Student: An exposed phenylalanine stands out near the end of the target, cytochrome b-c1 complex subunit 6 from Tylenchoidea. How does the starting 90-residue minibinder meet it?

Target sequence: MSEKKYEEGVDPITFFREQCALEKKAINLKEILETCNERVRANPDSGESCHMEMTDYVHFLDHCAMPKAFKHLK

Starting binder: SDAARERRRRQIALLISVLALAREFLEKLEAAKPGLDPRSIRLVLRELDEKLDTAEGVIEAIDRGRPGTPVVRRNRATVREYRERVAALA

Structure prediction before any mutation:
């Protein structure tokens, strides 16, 4: 995992979401989401949506990022 | 079907988790607001609104699968309460 140090002046929520996106679980959830998106794109009339996969990914990012970001709010 | 029951269970678990995170940050913001600048408050409120949007989407998916359940009614009320508390912090 490549880590950057938080620097003053940066939006801490966005910064920590980007750091959390580098974690193995986030990478796996993103791959699941991207695979779903590709499947839907290839079969647009299927009626399938990737809402749950998107929600799982975003929720993990927020669960990881928000406690870290809150410590840096001014 | 078993697949449908499992999807519904996952939806409910996700909803509970999303609202628990929203509640945690709502409470933290309410406690910390006197010491935060307006930009920090706006950032967290925007994120709270997005969390509540997500929760509403999951609630509607649950309601489509089995309309009119107590879990949907209770969680719609929770979202409404959190929306009001977010508005009071704006």
């Amino acid at each position: 995992m490549s880590e950057k140090k938080y620097e003053e002046g940066v939006d801490p929520i966005t910064f920590f979401r980007e750091q959390c996106a580098l974690e193995k679980k986030a990478i796996n959830l993103k791959e699941i989401l991207e695979t779903c998106n590709e499947r839907v794109r290839a079969n647009p009339d299927s009626g399938e949506s990737c809402h749950m996969e998107m929600t799982d990914y975003v929720h993990f990012l927020d669960h990881c990022a928000m406690p870290k970001a809150f410590k840096h709010l001014k | 079907s078993d697949a449908a029951r499992e999807r519904r269970r996952r939806q409910i678990a996700l909803l509970i988790s999303v609202l628990a995170l929203a509640r945690e940050f709502l409470e933290k913001l309410e406690a910390a607001k006197p010491g935060l600048d307006p930009r920090s408050i706006r950032l967290v409120l925007r994120e709270l609104d997005e969390k509540l949007d997500t929760a509403e989407g999951v609630i509607e998916a649950i309601d489509r699968g089995r309309p009119g359940t107590p879990v949907v009614r209770r969680n719609r009320a929770t979202v409404r309460e959190y929306r009001e508390r977010v508005a009071a912090l704006a």

Tutor: The binder's first helix runs along the target from Met52 to that ring, Phe70. A loop passes target Lys74, and the second helix returns past target Ile13 and Asp62. All structures and changes in binding here are computed, not measured. Each variant is compared with its parent, the best design so far.

Student: Binder Lys28, in the first helix, rests on target Phe70. What does Lys28→Leu do?

Tutor: It is predicted to be harmful. No reliable bound arrangement emerges, so contacts cannot tell us why.

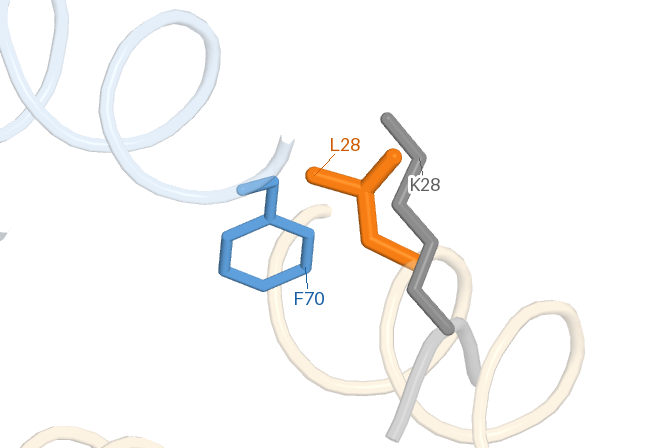
Lys28→Leu beside target Phe70, with the old side chain gray, the new one orange and the target blue. Here and below, any dashes link polar atoms that lie close in one sampled model; the text counts only contacts that most of the models share.

Student: Binder Ala32 touches the same ring. And Ala32→Leu?

Tutor: That too is predicted to be harmful. The complex cannot be modelled with confidence, so crowding is only a guess.

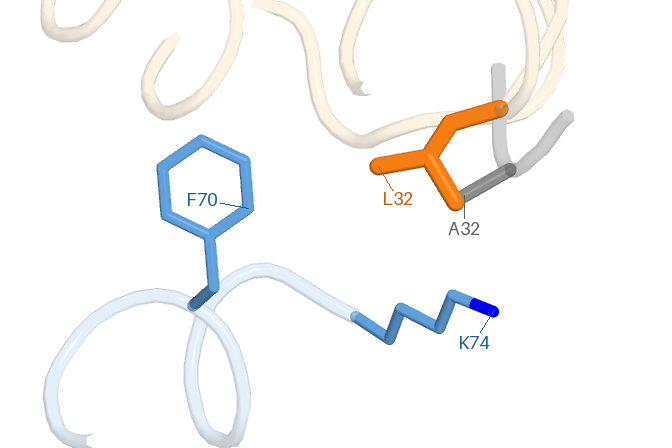
Ala32→Leu near target Phe70 and Lys74.

Student: What about Gly35→Ser, Thr54→Ala and Ala61→Glu together? The first two old residues graze target Lys74 and Thr55, respectively; Ala61 has no steady partner.

Tutor: They are predicted to be very helpful, and this variant becomes the parent. In the second helix, Glu61 hydrogen-bonds to target Ser49 and lies against His51, while binder Ala54 makes a backbone hydrogen bond to that histidine. Anchoring this end probably helps, though no substitution earns the credit alone.

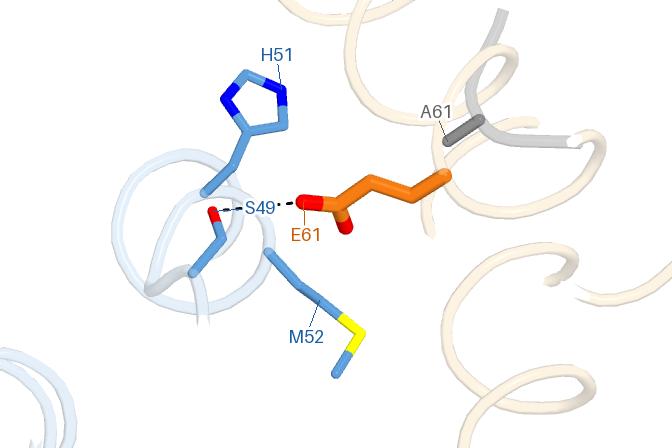
Ala61→Glu with target Ser49, His51 and Met52.

Student: Binder Glu47, in the second helix, touches target Ile13 and forms a salt bridge with Arg17, close to Asp62. How does Glu47→Trp fare?

Tutor: It is predicted to be helpful and is carried forward. Tryptophan covers target Ile13, Asp62 and Met66 and hydrogen-bonds to the aspartate. Burying nonpolar surface and removing repulsion between two acids apparently outweigh the lost salt bridge.

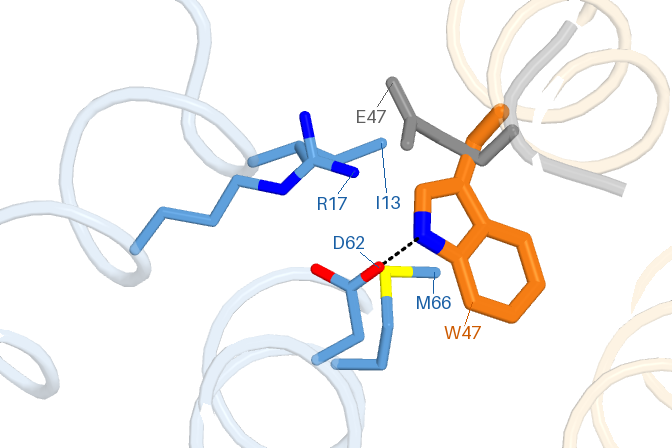
Glu47→Trp among target Ile13, Arg17, Asp62 and Met66.

Student: Take Phe25→Tyr, Pro38→Asp and Arg74→Thr. Of these binder residues, only Phe25 has steady contacts, with target Met66, Pro67 and Phe70.

Tutor: The set is predicted to be harmless, but without a gain the parent stays. Tyrosine loses target Pro67 and keeps the other two, suggesting another aromatic ring can serve.

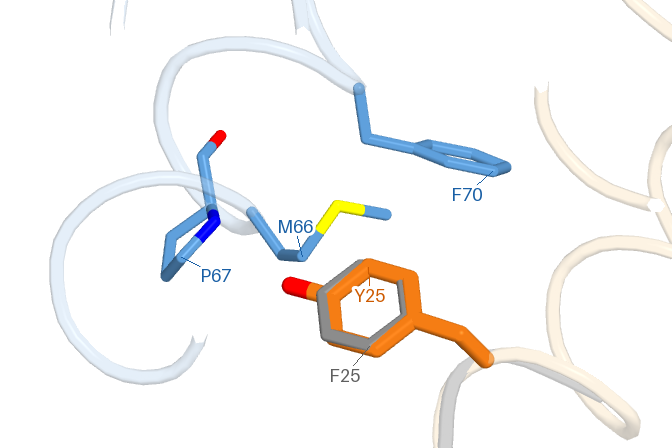
Phe25→Tyr with target Met66, Pro67 and Phe70.

Student: Suppose Phe25→Ile and Trp47→Tyr, both beside target Met66, accompany Leu43→Ile, where leucine touches target Asp11.

Tutor: That is predicted to be very harmful. Ile43 adds target Ile13, but Ile25 misses target Pro67 and Tyr47 lacks the hydrogen bond to target Asp62. Shrinking two central side chains may loosen the interface.

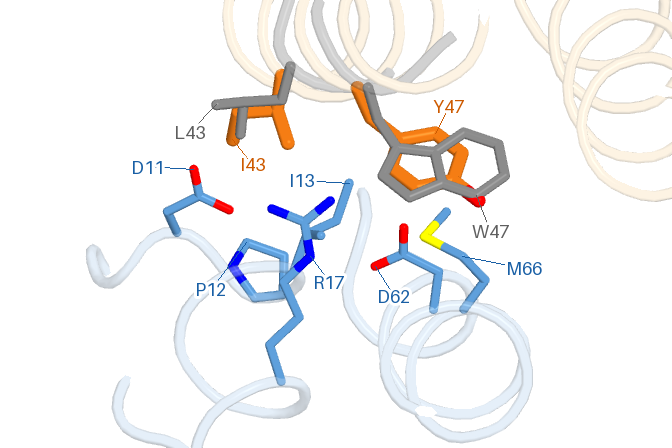
Trp47→Tyr and Leu43→Ile with target Asp11, Ile13, Asp62 and Met66.

Student: Binder Lys51 forms a salt bridge with target Asp62. What follows from Lys51→Phe?

Tutor: It is predicted to be harmless, leaving the parent in place. The ring lies on target Val58, His59 and Asp62, so packing may compensate for the lost charge pair.

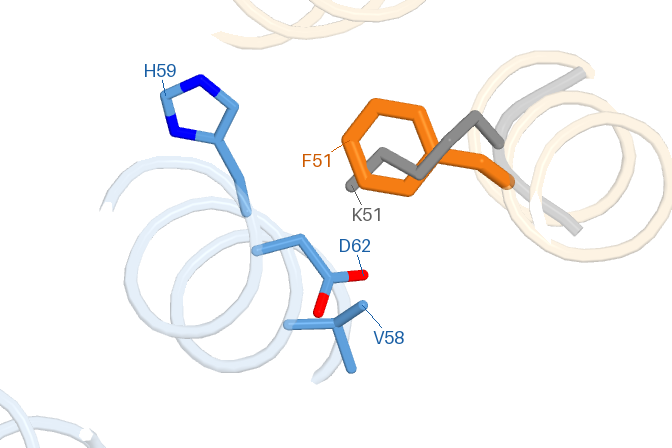
Lys51→Phe against target Val58, His59 and Asp62.

Student: And Leu14→Phe, Arg39→Glu and Leu43→Ser? Leu14, in the first helix, sits among target Met52, Thr55, Asp56 and His59. Arg39 brushes the target's Asp11 loop, where Leu43 rests.

Tutor: Together they are predicted to be harmful. Phe14 keeps only target Thr55 and His59, Glu39 has no steady contact, and Ser43 hydrogen-bonds to target Asp11. Losing either leucine's packing could be responsible.

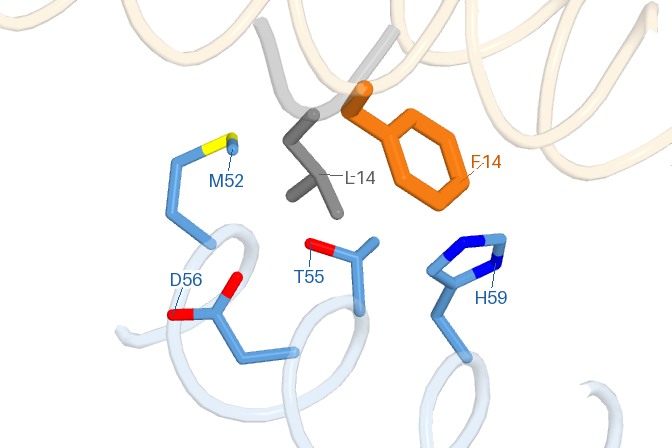
Leu14→Phe with target Met52, Thr55, Asp56 and His59.

Student: What if Arg39→Glu comes with Lys28→Arg and Arg46→Gly? Lys28 leans on target Phe70, and Arg46 has no lasting partner in this parent.

Tutor: This combination is predicted to be harmless and is not kept. Arg28 still meets the ring, while the other two make no steady contact. Given the leucine result, position 28 may prefer a long, positive side chain.

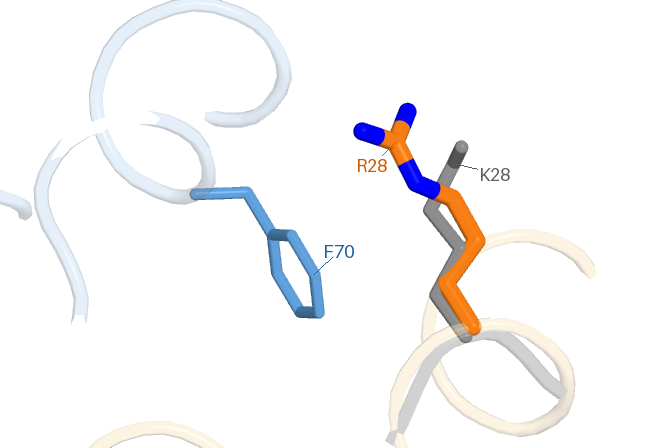
Lys28→Arg beside target Phe70.

Student: Consider Leu29→Val, Asp37→Ser and Leu43→Ile. The old residues respectively graze target Phe70, bond backbone to backbone with Lys74, and touch Asp11.

Tutor: Predicted to be harmless, they leave the parent standing. Ser37 keeps the backbone bond, Val29 remains peripheral, and Ile43 adds target Ile13 and Leu73. Extra contacts need not mean a better design.

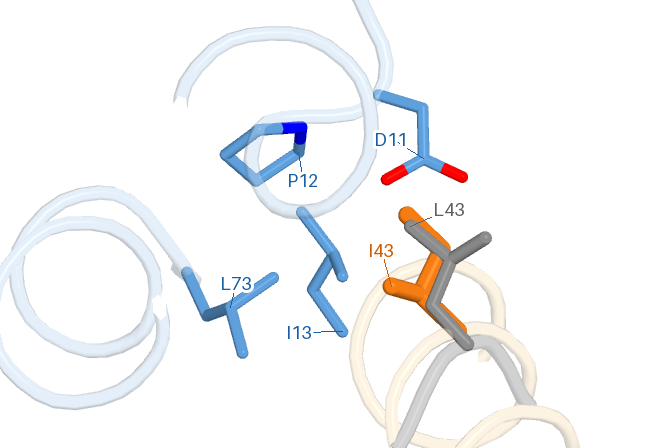
Leu43→Ile with target Asp11, Pro12, Ile13 and Leu73.

Student: Binder Gln11, early in the first helix, lies against target Met52. Does Gln11→Arg matter?

Tutor: It is predicted to be neutral. Arginine touches the same methionine, presumably because either side chain's carbon stem can do so.

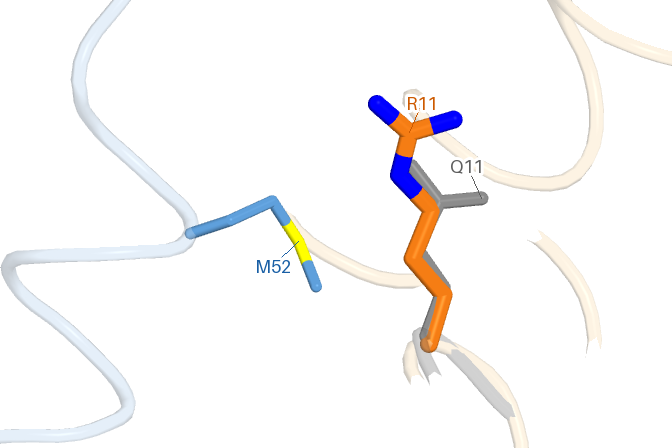
Gln11→Arg beside target Met52.

Student: How about Gln11→Trp, Val44→Trp and Glu61→Tyr, replacing residues that touch target Met52, Phe70 and His51, respectively?

Tutor: The trio is predicted to be harmful. Trp11 keeps its partner and Trp44 adds target Leu73, but Tyr61 leaves target His51 for Met52. Binder Val58 loses its backbone bond to that histidine, and binder Ala32 parts from target Phe70. The bulky rings may shift the helices.

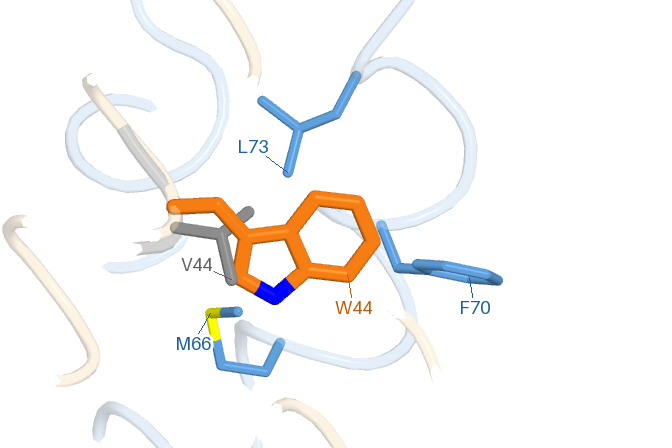
Val44→Trp with target Met66, Phe70 and Leu73.

Student: Leu14→Ser, Lys28→Ile and Trp47→Leu change residues lying on target His59, Phe70 and Asp62, respectively. What happens?

Tutor: They are predicted to be strongly harmful. Ser14 trades its packing for a hydrogen bond to target Asp56, Ile28 still touches target Phe70, and Leu47 reaches only target Met66. Reduced burial is a plausible cause, but the blame cannot be divided.

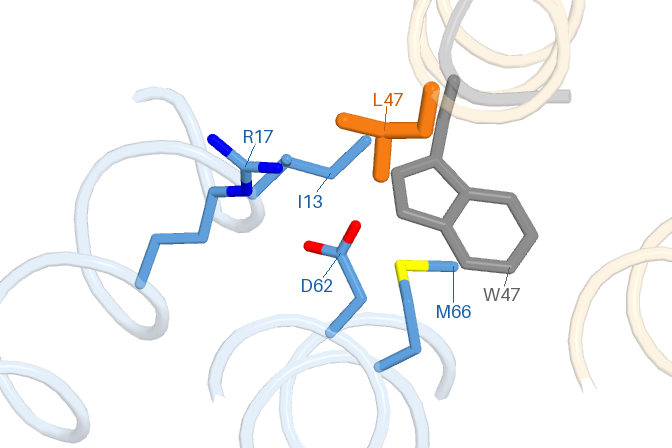
Trp47→Leu among target Ile13, Arg17, Asp62 and Met66.

Student: Binder Ser40, early in the second helix, touches target Leu73 and hydrogen-bonds to the Lys74 backbone. And Ser40→Asp?

Tutor: It is predicted to be harmless, with no advantage. Aspartate preserves both interactions, which probably explains the tie.

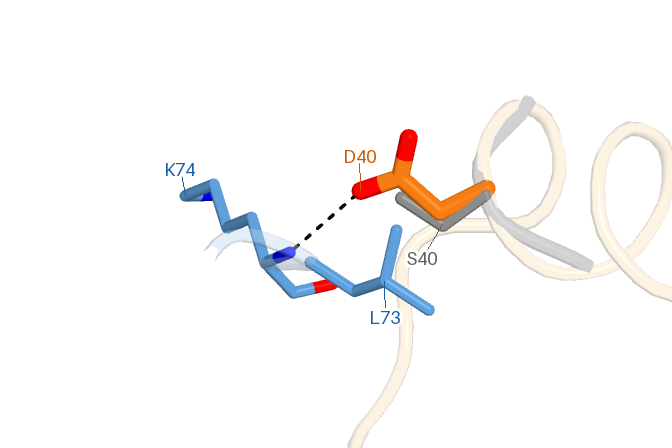
Ser40→Asp with target Leu73 and Lys74.

Student: What of Ser40→Tyr with Ser17→Tyr and Val18→Gln? Binder Ser17 and Val18 both touch target His59, the serine also hydrogen-bonding to it.

Tutor: These are predicted to be very harmful. Tyr17 lies on target His59 and Tyr40 on target Pro12 and Leu73, but both serine hydrogen bonds vanish, and Gln18 hardly reaches the target. The serine sites may need small polar groups, though neither is isolated here.

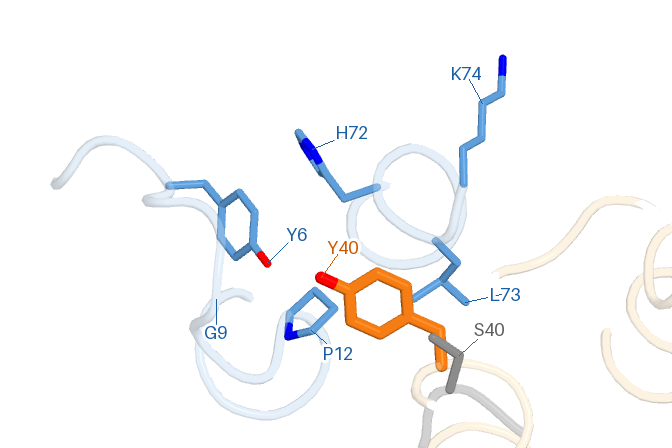
Ser40→Tyr with target Pro12, Leu73, Lys74 and their neighbors.

Student: Binder Val58 touches target Met52 and Thr55, with a backbone bond to His51. How does Val58→Met compare?

Tutor: Methionine is predicted to be neutral. Its packing shifts to target His51 and Thr55, and the backbone bond survives, so the exchange seems even.

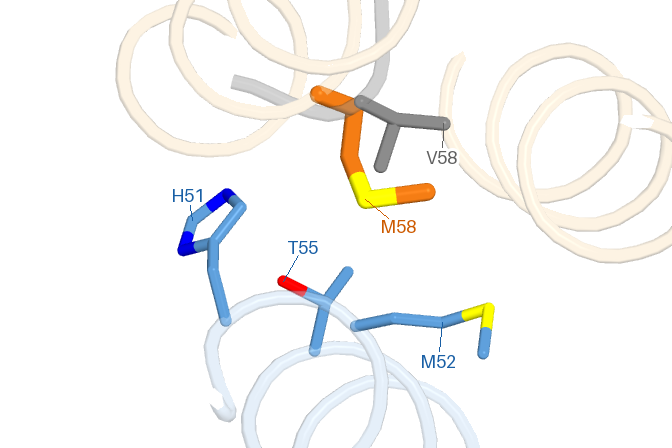
Val58→Met with target His51, Met52 and Thr55.

Student: And Asp37→Ser alone, in the binder loop that holds target Lys74?

Tutor: By itself it is predicted to be harmless, and no better. Serine keeps the bond between backbones and adds another to the lysine's backbone. The grip probably depends little on aspartate's charge.

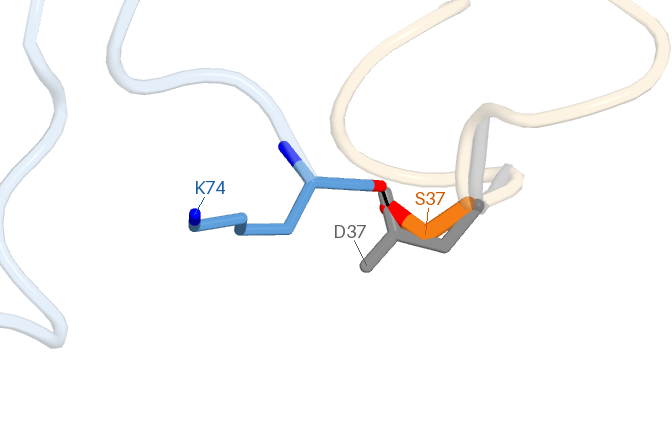
Asp37→Ser beside target Lys74.

Student: Binder Val18 rests on target His59. What about Val18→Leu?

Tutor: The substitution is predicted to be neutral. Leucine adds target Thr55, perhaps offset by contacts lost elsewhere with target Asp56 and His51.

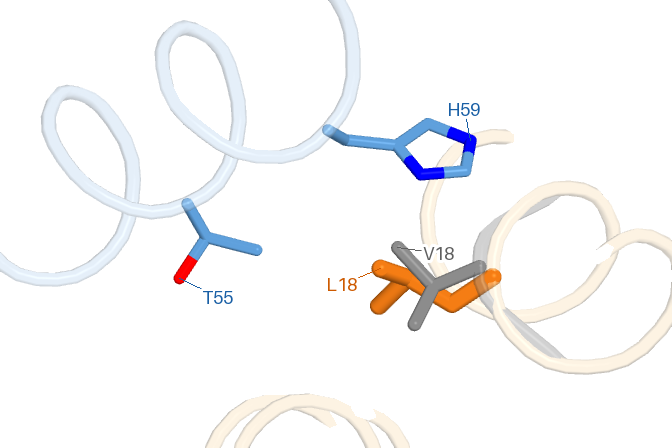
Val18→Leu with target Thr55 and His59.

Student: Which design is best overall?

Tutor: The one carrying Gly35→Ser, Glu47→Trp, Thr54→Ala and Ala61→Glu, predicted to bind far better than the start.

Its sequence: SDAARERRRRQIALLISVLALAREFLEKLEAAKPSLDPRSIRLVLRWLDEKLDAAEGVIEEIDRGRPGTPVVRRNRATVREYRERVAALA

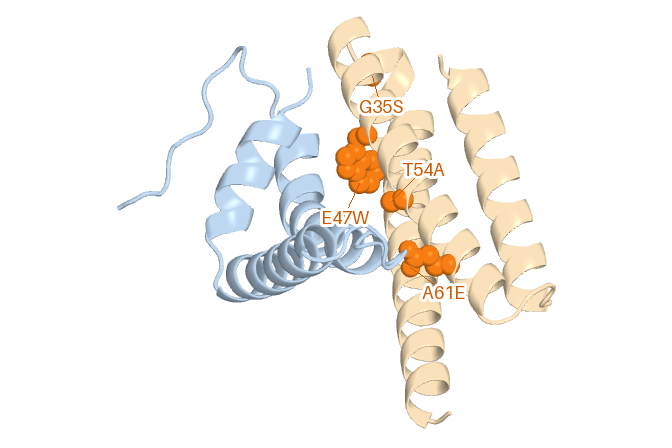
The whole final complex, with the target pale blue, the binder pale orange and side chains that differ from the start as orange spheres.

Student: So what does this target want from a binder?

Tutor: The predictions favor tryptophan at binder position 47, covering target Ile13 and Met66 while hydrogen-bonding to Asp62. They also favor binder Ala54 and Glu61 by target His51, although these are supported only as a group with binder Ser35.

Elsewhere on the binder, they favor keeping leucine at 14, an aromatic ring at 25, lysine or arginine at 28, alanine at 32, and small hydrogen-bonding residues at 17 and 40, with much of that inferred from combined substitutions. Positions 11, 18, 37, 51 and 58 allow some variation.

They argue against an acid at 47, leucine at 28 or 32, and combinations that shrink the central packing residues or put bulky rings in place of compact or polar contacts.